# Tuning an antibody Fv against a bacterial BRCT domain-containing protein

Target, a bacterial BRCT domain-containing protein (possibly a single domain of it): MNIRIQNFGENLLNRPSGREAFLMAKAYIFKDIKPTEEIVLDFEEIKVMTPSWLDEFITGIKTEFNNELKYINTENPSVSASLKTILV

Starting Fv: VH: QVQLVQSGAEVKKPGSSVKVSCKASGGTSSKVQYSWVRQAPGQGLEYLGYIIPFLDVINYNEKFKGRVTITADKSTSTAYMELSSLRSEDTAVYYCARSVPTGRDGRFKREVWGQGTMVTVSS VL: DVVMTQSPLSLPVTLGQPASISCRSSQSLVDDDGITYLNWFQQRPGQSPRRLIYKASNRASGVPDRFSGSGSGTDFTLKISRVEAEDVGVYYCMQSYTDEYTFGQGTKLEIK

This is the structural model for those sequences.
Amino acid sequence: MNIRIQNFGENLLNRPSGREAFLMAKAYIFKDIKPTEEIVLDFEEIKVMTPSWLDEFITGIKTEFNNELKYINTENPSVSASLKTILV
Amino acid sequence: QVQLVQSGAEVKKPGSSVKVSCKASGGTSSKVQYSWVRQAPGQGLEYLGYIIPFLDVINYNEKFKGRVTITADKSTSTAYMELSSLRSEDTAVYYCARSVPTGRDGRFKREVWGQGTMVTVSS
Amino acid sequence: DVVMTQSPLSLPVTLGQPASISCRSSQSLVDDDGITYLNWFQQRPGQSPRRLIYKASNRASGVPDRFSGSGSGTDFTLKISRVEAEDVGVYYCMQSYTDEYTFGQGTKLEIK
Repeated sequence: MNIRIQNFGENLLNRPSGREAFLMAKAYIFKDIKPTEEIVLDFEEIKVMTPSWLDEFITGIKTEFNNELKYINTENPSVSASLKTILV
Repeated sequence: QVQLVQSGAEVKKPGSSVKVSCKASGGTSSKVQYSWVRQAPGQGLEYLGYIIPFLDVINYNEKFKGRVTITADKSTSTAYMELSSLRSEDTAVYYCARSVPTGRDGRFKREVWGQGTMVTVSS
Repeated sequence: DVVMTQSPLSLPVTLGQPASISCRSSQSLVDDDGITYLNWFQQRPGQSPRRLIYKASNRASGVPDRFSGSGSGTDFTLKISRVEAEDVGVYYCMQSYTDEYTFGQGTKLEIK
């Protein structure tokens, strides 16, 4: 299962928007996810993101789903820094 | 300010297909959901499915078992519903609705409905 | 399938008097976060449906405050505090708890 993070792209900067993005993904994207499916977070075309936004999104996934997470297209400096901050 | 204009009425033979369009006009955002509902003459409402184009999400009512196809064209702000293998019981007014999806508000905000499209299936 | 059952199916009301419509679901419509996925729609004669209520009790934008929704779990009520002539039409409850949204049979409100 591939999730293009840019699809949430109007506001990737704060915790409330990160939580809303997770709840939307839960409601519409993850509703029929199988336990064996991999969740691939795709950061292609991201211009700016914060650790706070990403922390809410990923924490939501990890709290409610046991699926393996994978991160692709993470070359953007704000994406790379955000991931480094939250994946300690 | 957003208005939905649906394509005109259609008369179809059993076994054929119909494709109904739903065009949004006015100050539009691409972060929207389109839903399709039908109403047979003198009957209640029946849900067909929805599409959320910016999330690449499509959902169908299982009752229609692959007879329904919902698509959208982001560049024209138009959603489409195609129903194949038409039967007389598919005679109905077909409505589209457009809303802003959210995870918090029961998934419905700023909902606007099209005027409806009468599809008549006659043998 | 979640079955939605409305009563009454026909509701004649005197202008200015209250009206009440009941809806019952075959299963709970409340998720783990406490969100209730019960909606009410109005369809005036010859018009498209219009959402009145979402989350059991929240009025949609532009809906007059004489409309109110209430209920818990499986039992829900739509109330109109003072019926006006423009309220004539058919009212539907709808569950959006599952992605196979289902409507009640409808309640026809008429002025007697």

The site is largely helical. It offers the nonpolar side chains of F8, L23, M24 and Y28, along with polar N7 and charged E20, K26 and, in a loop, K31. Target residues carry no prefix, while H: and L: mark the antibody's heavy and light chains, each numbered sequentially.

In the starting model, H:Y50, H:I52 and H:V57 of CDR-H2 surround Y28 together with H:P101 and H:R107 of CDR-H3. H:L55 rests against F8 and M24, and the light chain forms salt bridges from L:D33 to K26 and from L:D99 to K31.

All structures and outcomes here come from computation, not from measurement. Each design is built on and compared with the reference, the best design so far.

## Design 1: H:F54L + H:L55F + H:P101D

With H:F54L + H:L55F + H:P101D, predicted affinity decreases. In the reference, the H:F54 backbone hydrogen-bonds to N7, H:L55 meets F8 and M24, and H:P101 lies against Y28. The variant cannot be placed reliably on the target. Extra bulk at H:55 or a charge beside Y28 could be responsible, but the effects cannot be separated.

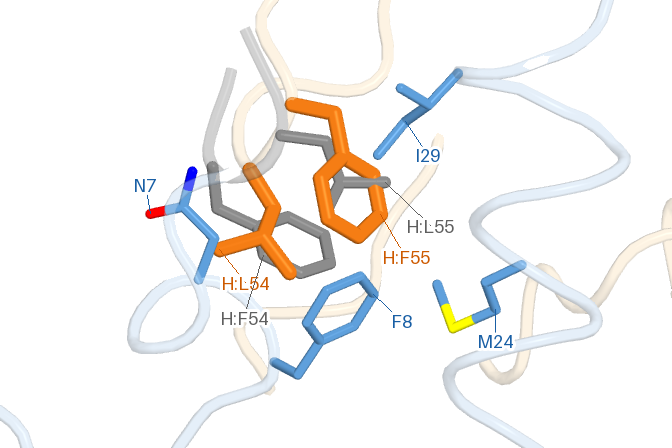
H:L55F and H:F54L near N7, F8, M24 and I29, with old side chains gray, new ones orange and target residues blue. These views use one predicted model apiece and draw its polar contacts as dashes; a bond that most other predictions lack is treated as absent in the text.

## Design 2: H:K31N + H:T102Y + H:R107P

H:K31N + H:T102Y + H:R107P weakens the modelled interaction. H:K31 in CDR-H1 and H:T102 in CDR-H3 only graze the target, whereas H:R107 leans on Y28. Proline would remove that long side chain and constrain the loop, although the variant's binding geometry is too uncertain to single out a cause.

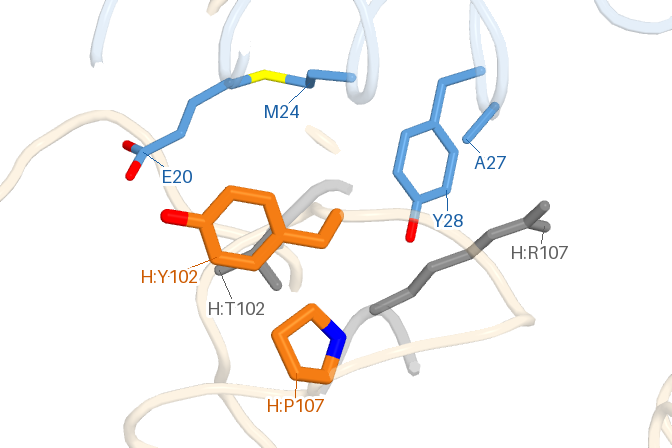
H:T102Y and H:R107P with E20, M24, A27 and Y28.

## Design 3: H:L55I

The single mutation H:L55I lowers predicted affinity. Isoleucine is as large and as nonpolar as leucine but branches closer to the backbone. No dependable complex emerges, which suggests that the surface formed by F8 and M24 is sensitive to side-chain shape.

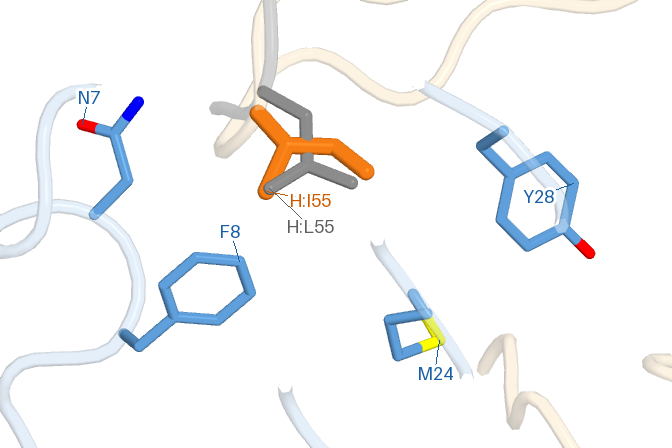
H:L55I beside N7, F8, M24 and Y28.

## Design 4: H:L55M

With H:L55M, the modelled interaction gets weaker. Methionine is nonpolar too, but longer, unbranched and more flexible, and its contacts cannot be assigned with confidence. Together with isoleucine, it implies that hydrophobicity alone does not reproduce leucine's fit against F8 and M24.

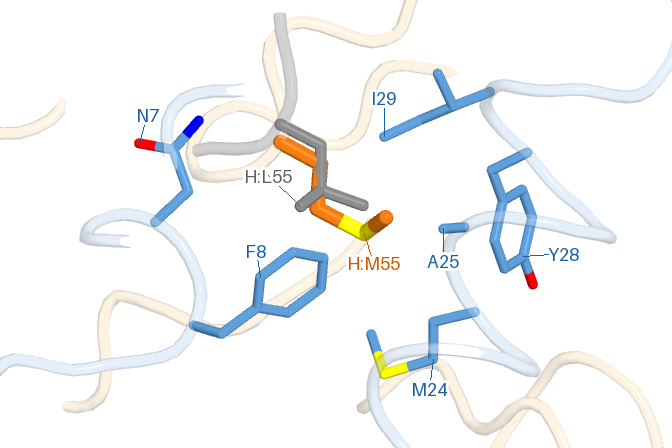
H:L55M among F8, M24, A25, Y28 and I29.

## Design 5: H:T102V + H:R104E + L:D33Y

Combining H:T102V + H:R104E + L:D33Y decreases predicted affinity. H:T102 makes only glancing contact in the reference, but H:R104 hydrogen-bonds to the P16 backbone and lies along L23, and L:D33 pairs with K26. Glutamate cannot donate that hydrogen bond, and tyrosine cannot form the salt bridge. Without a trustworthy model of the complex, each mutation's share remains unknown.

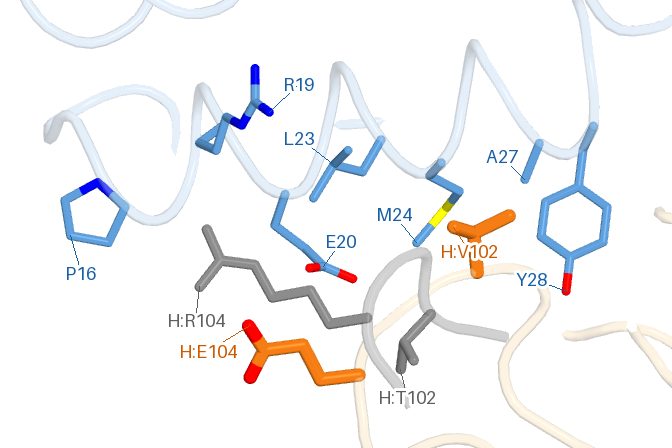
H:T102V and H:R104E near P16, E20, L23, M24 and Y28, with the variant laid onto the reference pose.

## Design 6: H:P101R

H:P101R makes the modelled interaction weaker. A compact proline against Y28 becomes a long, charged arginine, and the Fv's placement becomes uncertain. One plausible reading is that this part of CDR-H3 accommodates bulk or charge poorly.

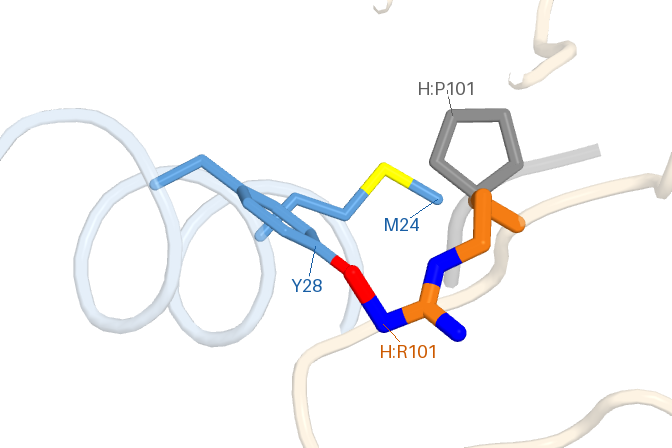
H:P101R next to M24 and Y28.

## Design 7: H:I52Y + H:G103Y + H:R107W

On introducing H:I52Y + H:G103Y + H:R107W, predicted affinity falls, so the starting Fv remains the reference. H:I52 and H:R107 already touch Y28, and the H:G103 backbone hydrogen-bonds to E20. Three aromatic side chains may crowd this region, and replacing glycine may restrict the loop, but there is no reliable structure to check either idea.

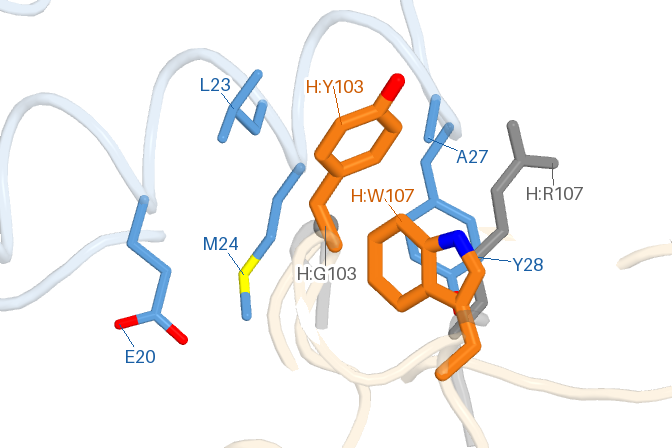
H:R107W and H:G103Y with E20, L23, M24, A27 and Y28.

## Design 8: L:Y97L

With L:Y97L, predicted affinity increases, and this design becomes the reference. Neither tyrosine nor leucine at this CDR-L3 position touches the target consistently. Elsewhere, the salt bridge from L:D33 to K26 disappears, so the contacts do not explain the gain.

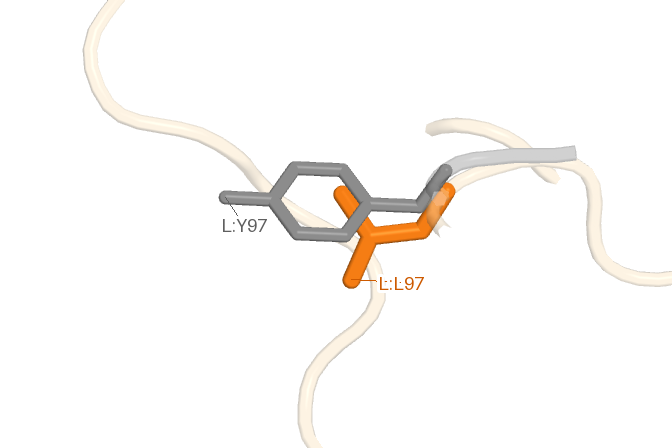
L:Y97L, with no target residue close enough to draw.

## Design 9: H:S30N

H:S30N leaves predicted affinity about the same and is not kept. One small polar side chain replaces another in CDR-H1, and neither has a lasting contact with the target.

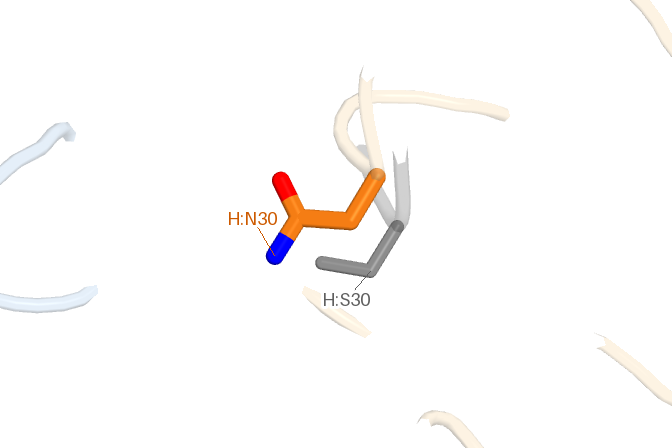
H:S30N, with no target residue in drawing range.

## Design 10: H:P101S

H:P101S strengthens the modelled interaction and is carried forward. Proline's contact with Y28 gives way to a serine that brushes E20 and M24, and the Fv shifts on the target. H:K31 gains a salt bridge to E20, H:R104 settles against P16, and H:F108 meets M24. In exchange, H:L55 loses contact with Y28, and the backbone hydrogen bonds from H:F54 to N7 and H:G103 to E20 break.

Unlike the aspartate and arginine tried here, serine is uncharged. It may relax proline's hold on the backbone without adding bulk, letting other residues find better contacts.

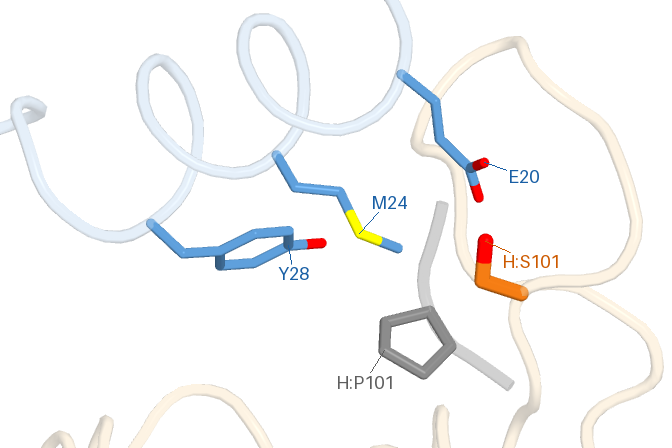
H:P101S near E20, M24 and Y28.

## Design 11: H:S30N + L:Y37L + L:E100D

Together, H:S30N + L:Y37L + L:E100D raise predicted affinity, and all three enter the reference. These positions, in CDR-H1, CDR-L1 and CDR-L3, make no persistent target contact before or after, leaving the gain unexplained. The neutral result for H:S30N alone points tentatively to the light chain, though that test precedes the shift in pose.

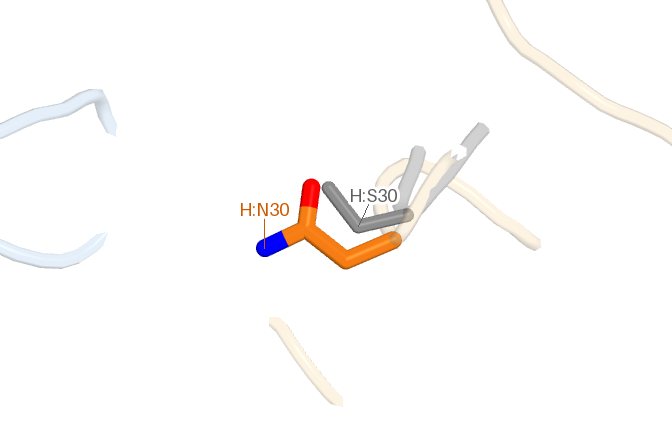
H:S30N in the combined variant, with no target residue near enough to show.

## Design 12: H:D56T

With H:D56T, predicted affinity decreases sharply. In the reference, this CDR-H2 aspartate hydrogen-bonds to N7, which threonine scarcely reaches. A carboxylate is a good hydrogen-bond acceptor, and the shorter reach of threonine's hydroxyl probably makes it a poor substitute. Aspartate stays.

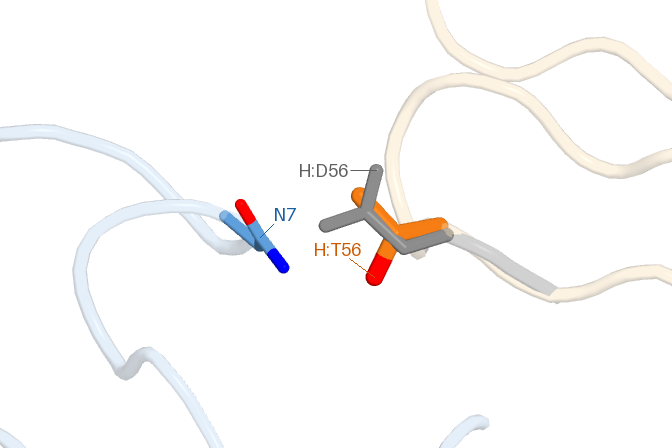
H:D56T beside N7.

## Design 13: L:L97I

After L:L97I, the modelled interaction is essentially unchanged, and leucine is retained. Neither isomer engages the target steadily. The same exchange is costly at H:55, which suggests that branching matters more where a side chain must fit the target directly.

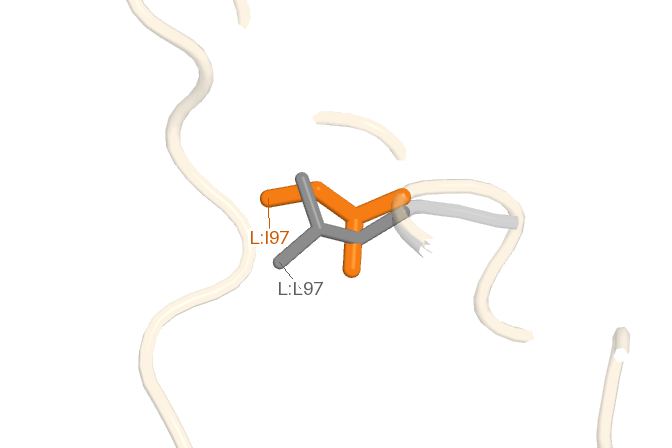
L:L97I, with no target residue close enough to appear.

## Design 14: H:R104E

H:R104E alone has little effect on predicted affinity, so the reference stands. Arginine's contact with P16 is lost and glutamate only skims E20, but the H:G103 backbone regains its hydrogen bond to E20. These changes may offset each other, allowing a full charge reversal in CDR-H3.

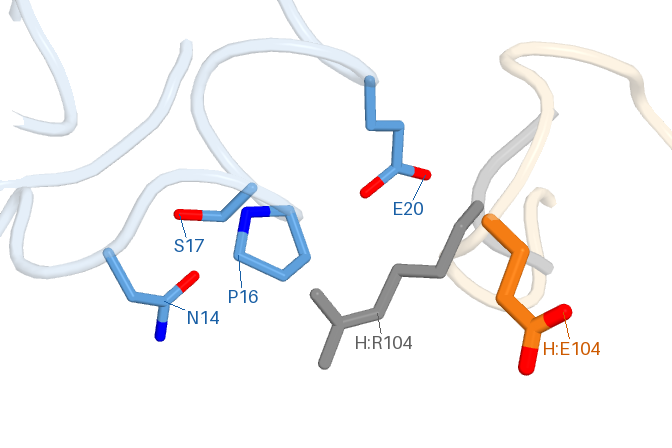
H:R104E with N14, P16, S17 and E20.

## Design 15: H:V100E + H:R104E + H:K109Y + H:R110K

With H:V100E + H:R104E + H:K109Y + H:R110K, the modelled interaction gets much stronger, giving a new reference. Of these CDR-H3 positions only H:104 reaches the target, trading its contact with P16 for a faint one with L23. The new interactions lie elsewhere: H:K31 hydrogen-bonds to the F8 backbone, and H:R107 lies across A27 and Y28.

The mutations may reshape the loop or help by reducing its positive charge. H:R104E is neutral alone, so the gain appears to need at least one of the others.

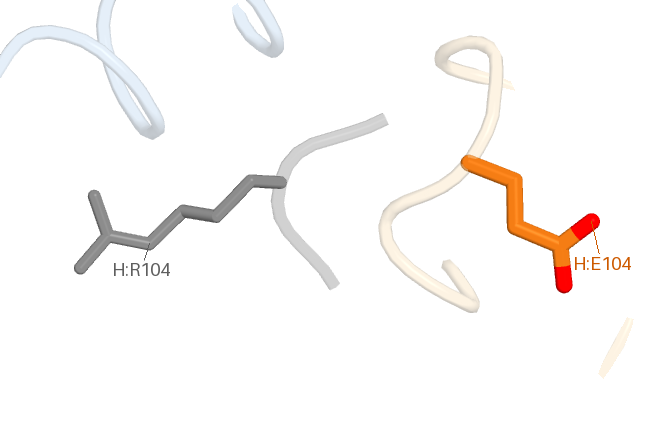
H:R104E, with the old binder laid onto the new pose and no target residue close enough to draw.

## Design 16: H:Q33F + H:F54L + L:D33Q

H:Q33F + H:F54L + L:D33Q greatly decreases predicted affinity and is not adopted. H:F33 in CDR-H1 contacts Y28 more fully than glutamine does, but H:54 moves from M24 to N7, and L:Q33 touches K26 without a salt bridge. H:V57 also loses Y28, while H:K31 trades its bond to the F8 backbone for a salt bridge to E20. The losses seem to outweigh the added contacts, although no single mutation can be blamed.

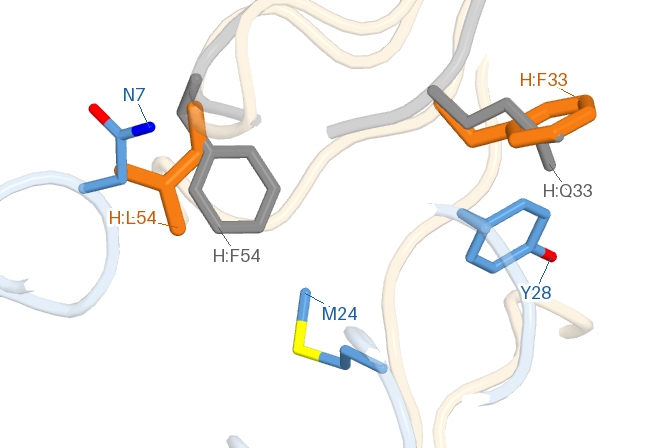
H:F54L and H:Q33F with N7, M24 and Y28.

## The resulting Fv

Design 15 is the best overall, with a predicted affinity far above that of the start and a confidently modelled interface. It carries H:S30N + H:V100E + H:P101S + H:R104E + H:K109Y + H:R110K + L:Y37L + L:Y97L + L:E100D.

Its sequence: VH: QVQLVQSGAEVKKPGSSVKVSCKASGGTSNKVQYSWVRQAPGQGLEYLGYIIPFLDVINYNEKFKGRVTITADKSTSTAYMELSSLRSEDTAVYYCARSESTGEDGRFYKEVWGQGTMVTVSS VL: DVVMTQSPLSLPVTLGQPASISCRSSQSLVDDDGITLLNWFQQRPGQSPRRLIYKASNRASGVPDRFSGSGSGTDFTLKISRVEAEDVGVYYCMQSLTDDYTFGQGTKLEIK

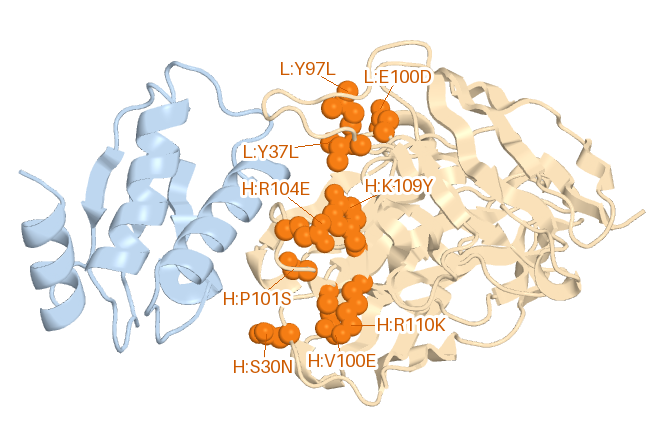
The whole final complex, with the target pale blue, the Fv pale orange and side chains that differ from the start as orange spheres.

## What this target wants from a binder

The predictions favor nonpolar cover over F8, M24 and Y28. Aromatic H:Y50 and H:F108, aliphatic H:I52 and H:V57, and the long side chain of H:R107 gather around Y28. H:F54 and H:F108 cover M24, and H:L55 meets F8.

Around this core, they favor aspartate at H:56 to bond with N7, a small neutral serine at H:101 to bond with E20, and lysine at H:31 to reach the F8 backbone. Acidic L:D33 and L:D99 pair with K26 and K31 in the final model, although they also sit near the like charges of E64 and D32, respectively.

The models argue against isoleucine or methionine at H:55, threonine at H:56 and arginine at H:101. Less certainly, since these changes come only in combinations, they disfavor leucine at H:54, loss of the charge at L:33 and extra aromatic bulk around Y28. They favor preserving the core while varying loop positions that touch the target little or not at all, where most of the retained mutations lie.